# A nanobody against a Rhodovulum CBS domain protein

The target is a CBS domain protein from an unclassified Rhodovulum.

Target sequence: MCRERPGATLREACHKLEECNVGALAVMEEGCLVGILSERDIIRRAICKGRPMDTTMVADVMTADPRTIDIDGTLSEAQTIMTEGHFRHLPVIENGEPVGILSFRDVPTEYRLMFERFNQYRESA

Starting nanobody, numbered sequentially along the chain: QVQLQESGGGSVQPGGSLTLSCAASGYTINFHDMGWFRQAPGKENEGVAAISAFDGSTTYADSVKGRFTISRDNAKDTVYLRMNSLKPEDTAIYYCASILVLENLPEPRDYWGQGTQVTVSS

Modelled complex:
């Protein structure tokens, strides 16, 4: 799970997003999930606001204390949480631990992505 | 133990129908995109159908549109492929997939079945 600390700069967070090739980071402090920082957050809350990337901290831009969903939770529960809170991202908990961040997408996770995964699966068989 | 298992394959005459099932055990499919894929001997891999976790939207290969229907039953952790008007060209091993995309993971969490044979012969 790709993560960052709340005291990191946005520059450091951008490098983590690039290195992990992900669209969002879990913000962790002393083993606890304290926030989410997405590429969208950086654009909307920092770049568009003229905040310097080398001095602005992740904690200043992140979504703090996010609501979560259990991996065995229902789609209705997840949709309700995201709609009521106007969130695009929902941390997923499995066995009491954060395992990733769910994002509801407007377009199906691409038929192309699934096909690429199939080709990889068949090659490893 | 996490497992994804296909069933319902078999032999059928051209024009016949089959329904494939794919059941997950050890996890829920609630947030997973589900799909069916196939490979015939001597042919390239082919995507058949997919169904989104979020809104239930479906995508089909052109070769099966109007003949095949994908559906899901999250309460049973099962996805189905209803195949009508089967042709010899549909003969293949059919594989089920369960794919969970999480924003802060570089690759999706995915599970694959072992495959089930469908044979359409005259």
């Amino acid at each position: 799970m790709c993560r960052e600390r709340p005291g990191a700069t946005l520059r450091e967070a951008c490098h983590k997003l690039e290195e992990c090739n992900v669209g969002a980071l879990a913000v962790m402090e002393e083993g606890c999930l304290v926030g989410i920082l997405s590429e969208r957050d950086i654009i909307r809350r920092a770049i568009c606001k003229g905040r310097p990337m080398d001095t602005t901290m992740v904690a200043d831009v992140m979504t703090a204390d996010p609501r979560t969903i259990d991996i065995d939770g229902t789609l209705s529960e997840a949709q309700t949480i995201m709609t009521e809170g106007h969130f695009r991202h929902l941390p997923v908990i499995e066995n009491g631990e954060p395992v990733g961040i769910l994002s509801f997408r407007d377009v199906p996770t691409e038929y192309r992505l699934m096909f690429e995964r199939f080709n990889q699966y068949r090659e490893s068989a | 133990q996490v497992q994804l298992q296909e069933s319902g394959g078999g032999s059928v005459q051209p024009g016949g129908s089959l329904t494939l099932s794919c059941a997950a055990s050890g996890y829920t499919i609630n947030f997973h995109d589900m799909g069916w894929f196939r490979q015939a001997p001597g042919k390239e891999n082919e995507g058949v159908a997919a169904i989104s976790a979020f809104d239930g939207s479906t995508t089909y290969a052109d070769s099966v549109k109007g003949r095949f229907t994908i559906s899901r039953d999250n309460a049973k952790d099962t996805v189905y492929l209803r195949m009508n008007s089967l042709k010899p060209e549909d003969t293949a091993i059919y594989y089920c997939a369960s794919i969970l995309v999480l924003e802060n993971l570089p690759e999706p969490r995915d599970y694959w079945g072992q495959g089930t044979q469908v044979t359409v012969s005259s």

All structures and binding effects described here are computed, and none has been measured.

## Contacts from CDR3 and CDR1

Round 1 makes L102Y in the binder's CDR3, where the leucine rests against the target's G100, I101 and L102. It would seem that this edit leaves predicted affinity far lower than the starting design's. The variant has no reliable bound structure, perhaps because a large ring with a polar tip does not fit against this nonpolar strand.

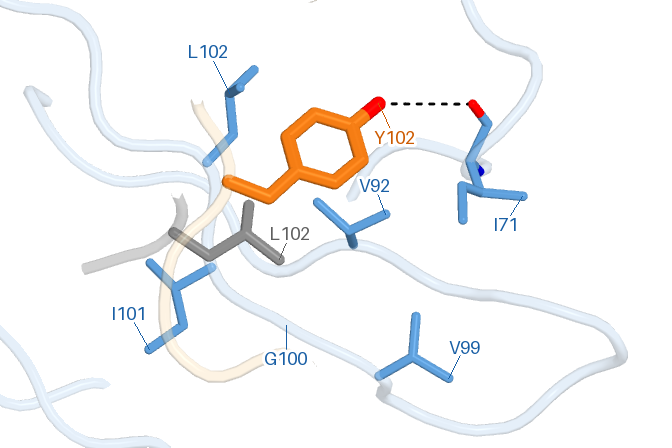
Binder edit L102Y near target G100, I101 and L102, with the old side chain gray, the new one orange and target residues blue. Throughout, dashed lines are the polar contacts of just the one model drawn; the description keeps to bonds found in a majority of the models.

Round 2 combines N30S in CDR1 with S52N in CDR2. The binder's N30 hydrogen-bonds to the backbone of target G73, while its S52 only grazes target P108. The pair is modeled as enhancing binding, and it becomes the working design. Serine keeps the hydrogen bond and adds contact with target T74, and the new asparagine brushes target V107. A shorter polar side chain may let CDR1 sit closer, but neither edit can be credited alone.

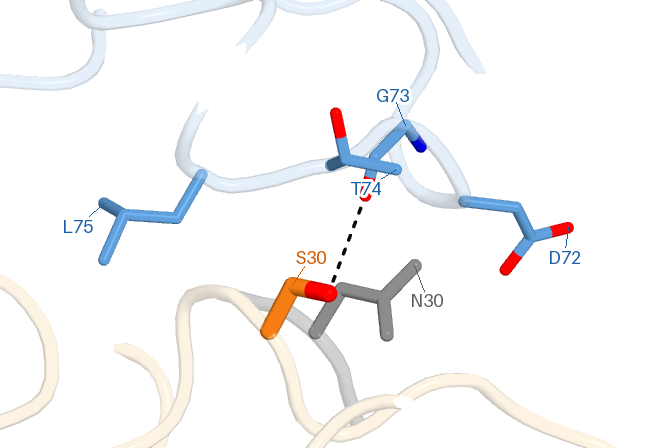
Binder edit N30S beside target G73, T74 and L75.

Round 3 tries S30P and V101D, replacing that serine and a CDR3 valine that lightly touches target E110 and L113. For this variant, we'd expect weaker binding than the working design's. Proline only skims target G73 and L75, and aspartate hardly reaches target R105. Proline cannot donate a hydrogen bond, which offers one explanation, though the added charge could also be responsible.

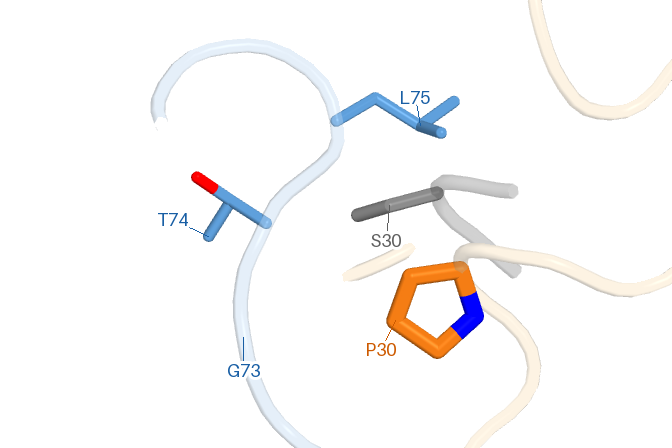
Binder edit S30P beside target G73, T74 and L75.

Round 4 makes F31L in CDR1, where the ring nestles among target I69, I71, G73, T74, L75, A78 and L102. After this edit, predicted affinity is much lower, and the binder cannot be placed with confidence. Leucine is also hydrophobic, so the site probably needs the size and flat shape of the ring.

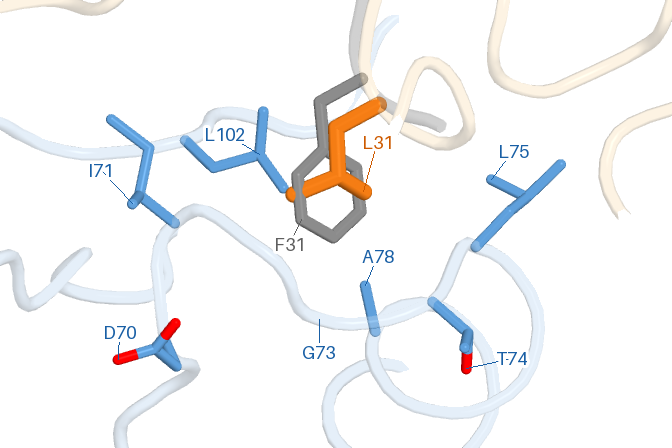
Binder edit F31L among target I71, L75, A78 and L102.

## CDR3 along the target's strands

Round 5 tries L102I. In the working design, this leucine contacts target V92 as well as G100, I101 and L102. Once the edit is made, the binder is predicted to grip far more loosely, with no dependable bound arrangement. Isoleucine is the same size but branches nearer the backbone. Together with the tyrosine result, this suggests a site that selects for shape.

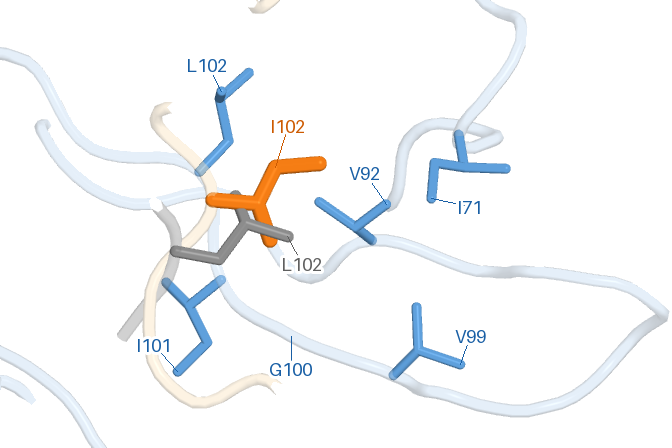
Binder edit L102I near target V92, G100, I101 and L102.

Round 6 pairs L102D with R109H, changing the same leucine and a CDR3 arginine that forms a salt bridge with target E94. It would seem that the pair leaves predicted affinity far lower. The modeled complex is too uncertain to yield contacts. Burying a charge among nonpolar residues and losing a salt bridge could each be costly, and this round cannot separate them.

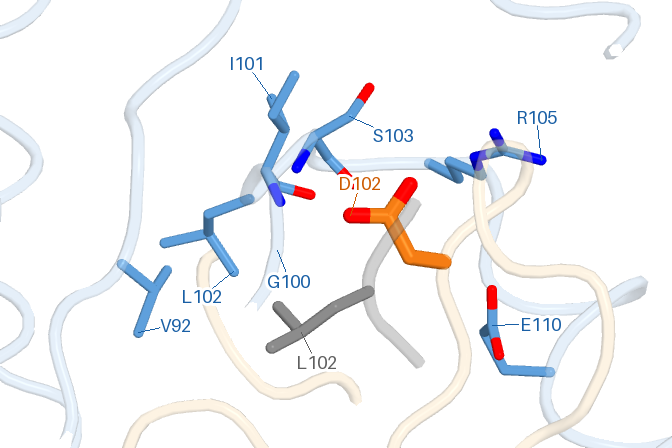
Binder edit L102D, laid onto the earlier design's pose, near target V92, I101 and L102.

Round 7 makes R109H alone, again replacing the partner of target E94. In the model, it appears to impair binding severely, leaving no trustworthy placement. Histidine is shorter and mostly uncharged, so it probably cannot sustain the bridge. Because this edit is so costly by itself, round 6 says little about aspartate at binder position 102.

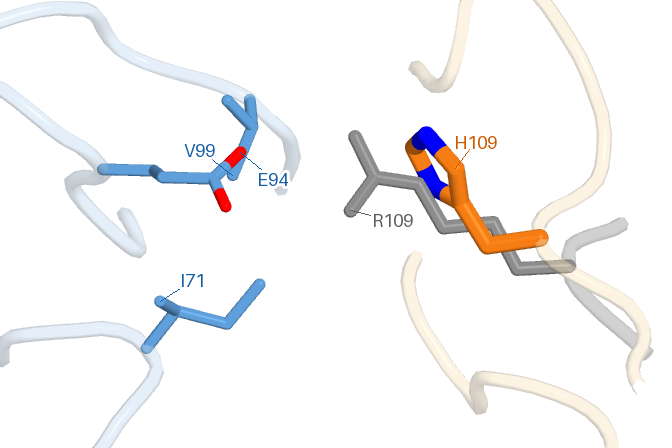
Binder edit R109H near target E94 and V99.

## CDR2 and the middle of CDR3

Round 8 makes A50V in CDR2, where alanine lies against target Y111. For this variant, we'd expect binding on par with the working design, which stays as it is. Valine keeps that contact and reaches target M114, while CDR3 gains some contacts and loses others. There seems to be room here, but little reward for filling it.

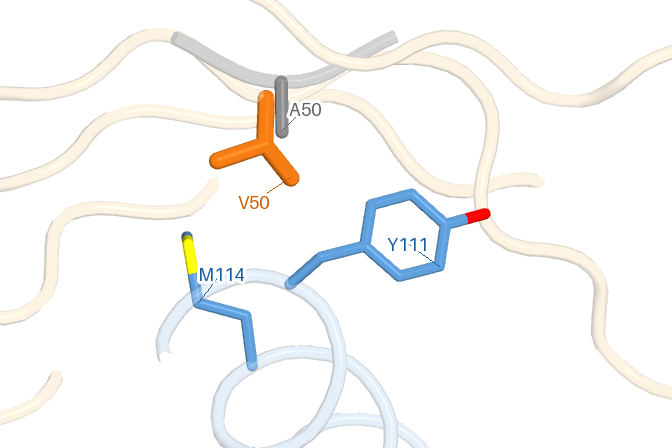
Binder edit A50V beside target Y111 and M114.

Round 9 tries N104K in CDR3. The asparagine sits against target C2 and hydrogen-bonds to its backbone. After the edit, computed affinity is far lower, and no convincing complex emerges. A short amide can both donate and accept hydrogen bonds close to the main chain, a geometry that a long, charged lysine is unlikely to reproduce.

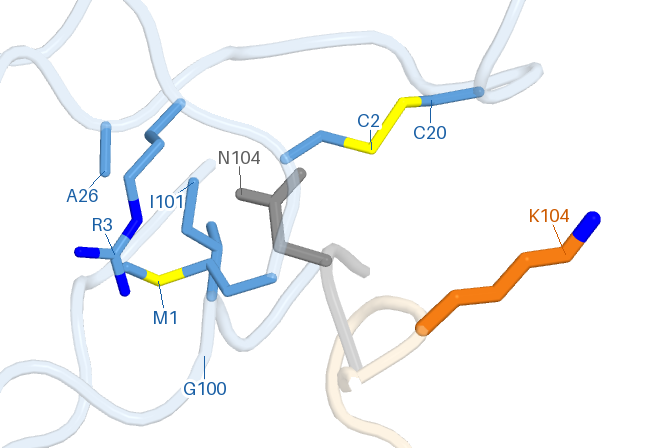
Binder edit N104K near target M1, C2 and I101.

Round 10 makes N52K, replacing the CDR2 asparagine that brushes target V107. Once it is made, the binder should grip about as tightly as the working design in the prediction, so asparagine stays. Lysine only grazes target V107, P108 and T109. Such glancing contact probably explains the tolerance.

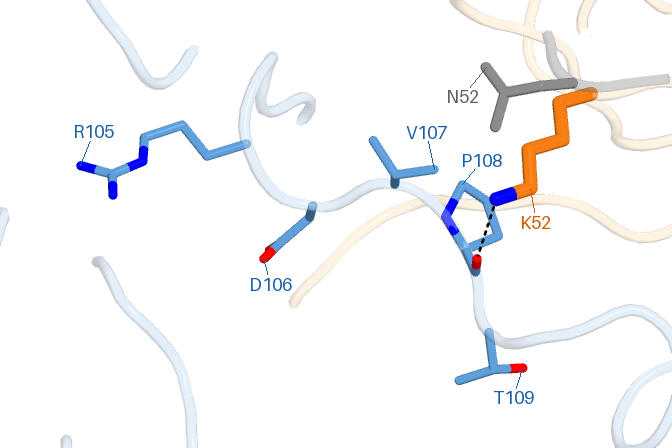
Binder edit N52K beside target V107, P108 and T109.

Round 11 combines D33N in CDR1 with N104L in CDR3. The aspartate lies against the like-charged target E110, and the asparagine bonds to the backbone of target C2. It would seem that these edits leave predicted affinity much lower, without a credible bound structure. Leucine's side chain cannot hydrogen-bond, which would fit the lysine result, but a contribution from D33N cannot be excluded.

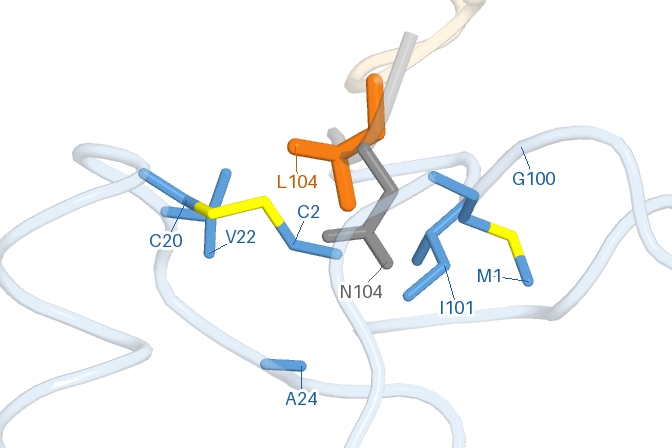
Binder edit N104L near target C2, V22 and A24.

Round 12 tries D55T at a CDR2 position with no consistent target contact. As modeled, it appears to leave binding about the same, and it is not carried forward. Threonine finds no lasting partner either, so the lost charge probably matters little in this arrangement.

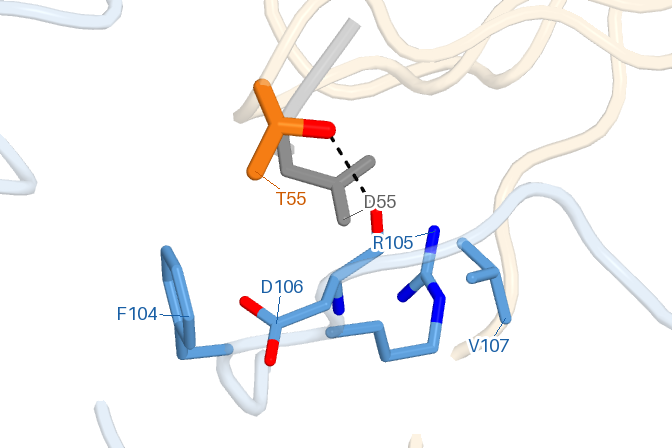
Binder edit D55T with target F104, R105, D106 and V107.

Round 13 makes N104W, again replacing the asparagine bonded to target C2. For this variant, we'd expect weaker binding than the working design's. Tryptophan spreads across target M1, C2, R3, P98, V99 and G100, but the hydrogen bond is gone. Broader contact apparently does not make up for a well-placed polar group.

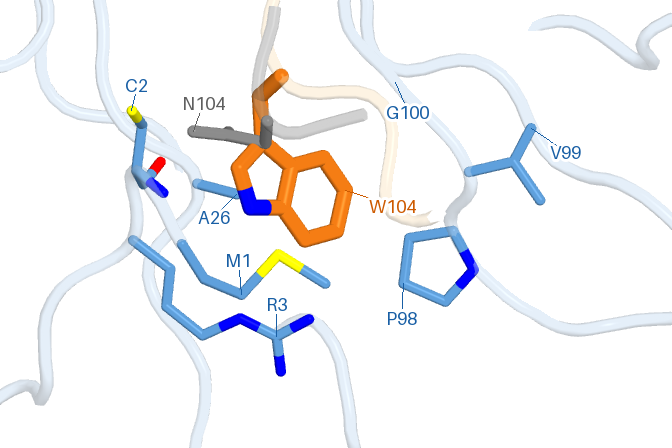
Binder edit N104W near target M1, C2, R3 and V99.

## The flanks of CDR3

Round 14 pairs S98D with L105S, both in CDR3. The serine has no regular target partner, and the leucine just touches target V99. After these edits, predicted affinity is far lower and the binder's position is uncertain. Such sparse contacts do not explain the loss. Either edit might disturb the loop's own shape.

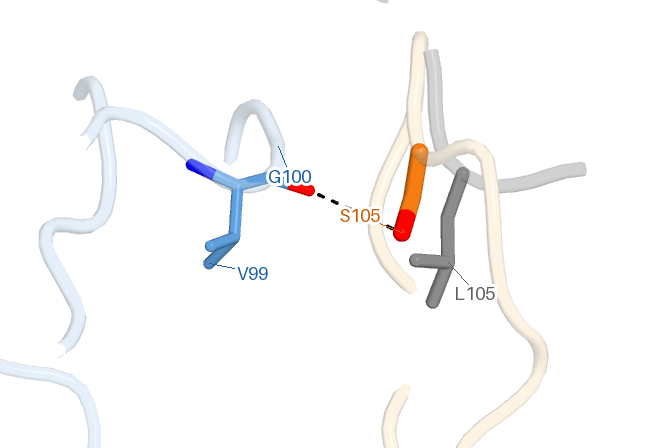
Binder edit L105S beside target V99 and G100.

Round 15 makes D110Y, replacing a CDR3 aspartate that forms a salt bridge with target R117. Once it is made, the binder is predicted to grip more tightly, and this becomes the working design. Tyrosine makes only faint contact with that arginine. Elsewhere, binder E103 gains hydrogen bonds to target H89 and the G23 backbone, and binder N104 reaches target V22, while framework bonds to target N119 and R122 disappear. The benefit may therefore come from a shift in how the binder sits.

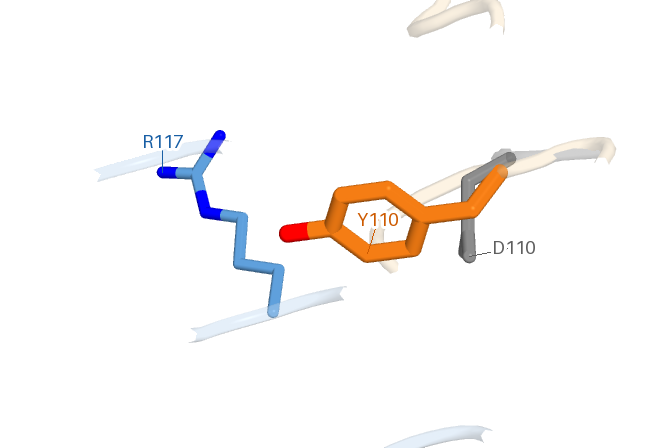
Binder edit D110Y beside target R117.

Round 16 tries P106V, where the CDR3 proline rests on target M1. It would seem that this edit leaves predicted affinity higher, and it joins the working design. Valine keeps the M1 contact, adds target V99 and forms a backbone-to-backbone hydrogen bond with it. Unlike proline, valine has a backbone NH and favors extended conformations, which likely helps it pair with the target's strand.

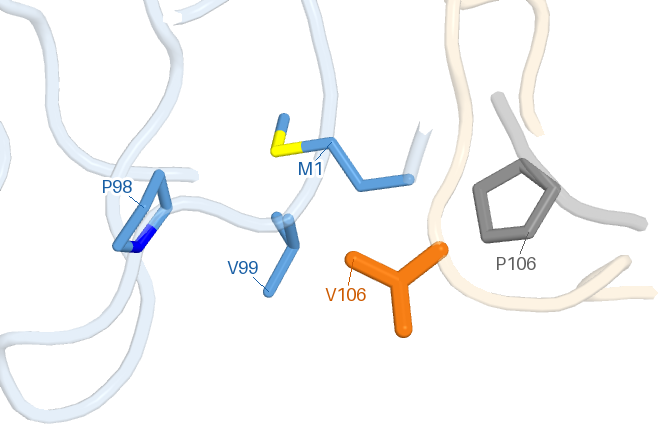
Binder edit P106V beside target M1, P98 and V99.

## CDR1 beside the target's helix

Round 17 makes D33A. In the current working design, this aspartate contacts target M114 and F118 and forms a salt bridge with target R117. In the model, the edit appears to enhance binding, and it is kept. Alanine only grazes F118, while binder S30 gains contact with target L75 and binder N52 with target D106. Holding a charge against nonpolar residues may have cost more than the bridge returned.

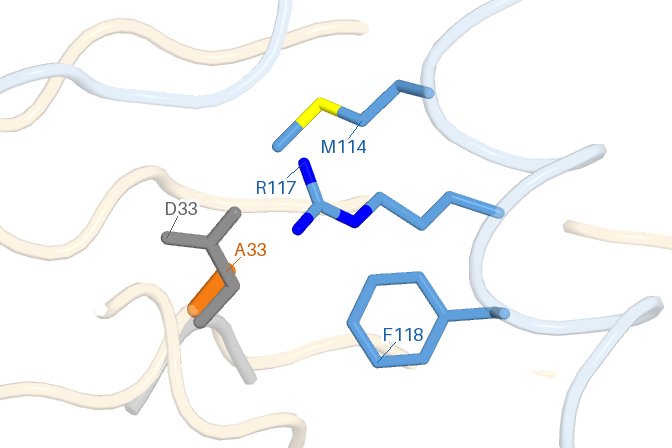
Binder edit D33A beside target M114, R117 and F118.

## The whole interface

The best design carries N30S, D33A, S52N, P106V and D110Y. It is predicted to bind far better than the start, with a confidently modeled interface.

Final sequence: QVQLQESGGGSVQPGGSLTLSCAASGYTISFHAMGWFRQAPGKENEGVAAINAFDGSTTYADSVKGRFTISRDNAKDTVYLRMNSLKPEDTAIYYCASILVLENLVEPRYYWGQGTQVTVSS

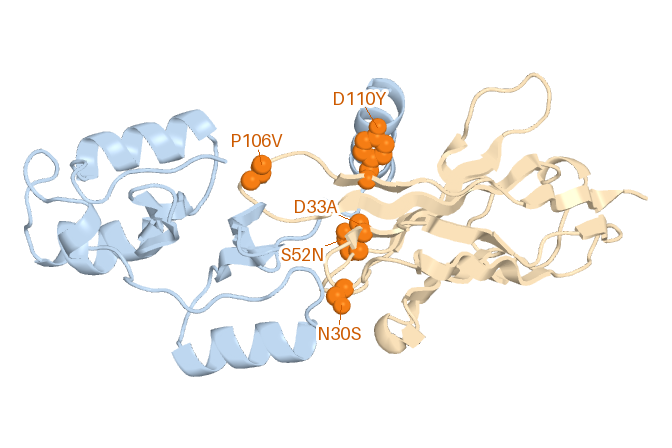
The final complex, with the target pale blue, the binder pale orange and side chains that differ from the start as orange spheres.

The predictions favor two closely fitted hydrophobic anchors: phenylalanine at binder position 31, against target I69, I71, L75 and L102, and leucine at binder position 102, against the target's V92 and G100 to L102. They also favor asparagine at binder position 104 to bond with the target's C2 backbone, and arginine at 109 to pair with target E94. Every replacement tried at these positions is predicted to weaken binding, even conservative ones.

Around those anchors, the models prefer a small hydrogen-bond donor at binder position 30 and a residue at 106 that can pair with the backbone of target V99. Along the target's helix, they favor alanine at binder position 33 and tyrosine at 110, which ends up against target Y121 and bonded to target S124. Binder positions 50, 52 and 55 tolerate the single edits tried, although CDR2 engages target D106 in the final model and may be less forgiving there.

The predictions argue against reshaping the anchors, trading the asparagine's hydrogen bond for bulk, or assuming that every salt bridge helps. The bridge to target E94 appears important, whereas those to target R117 can be given up with a predicted gain in binding.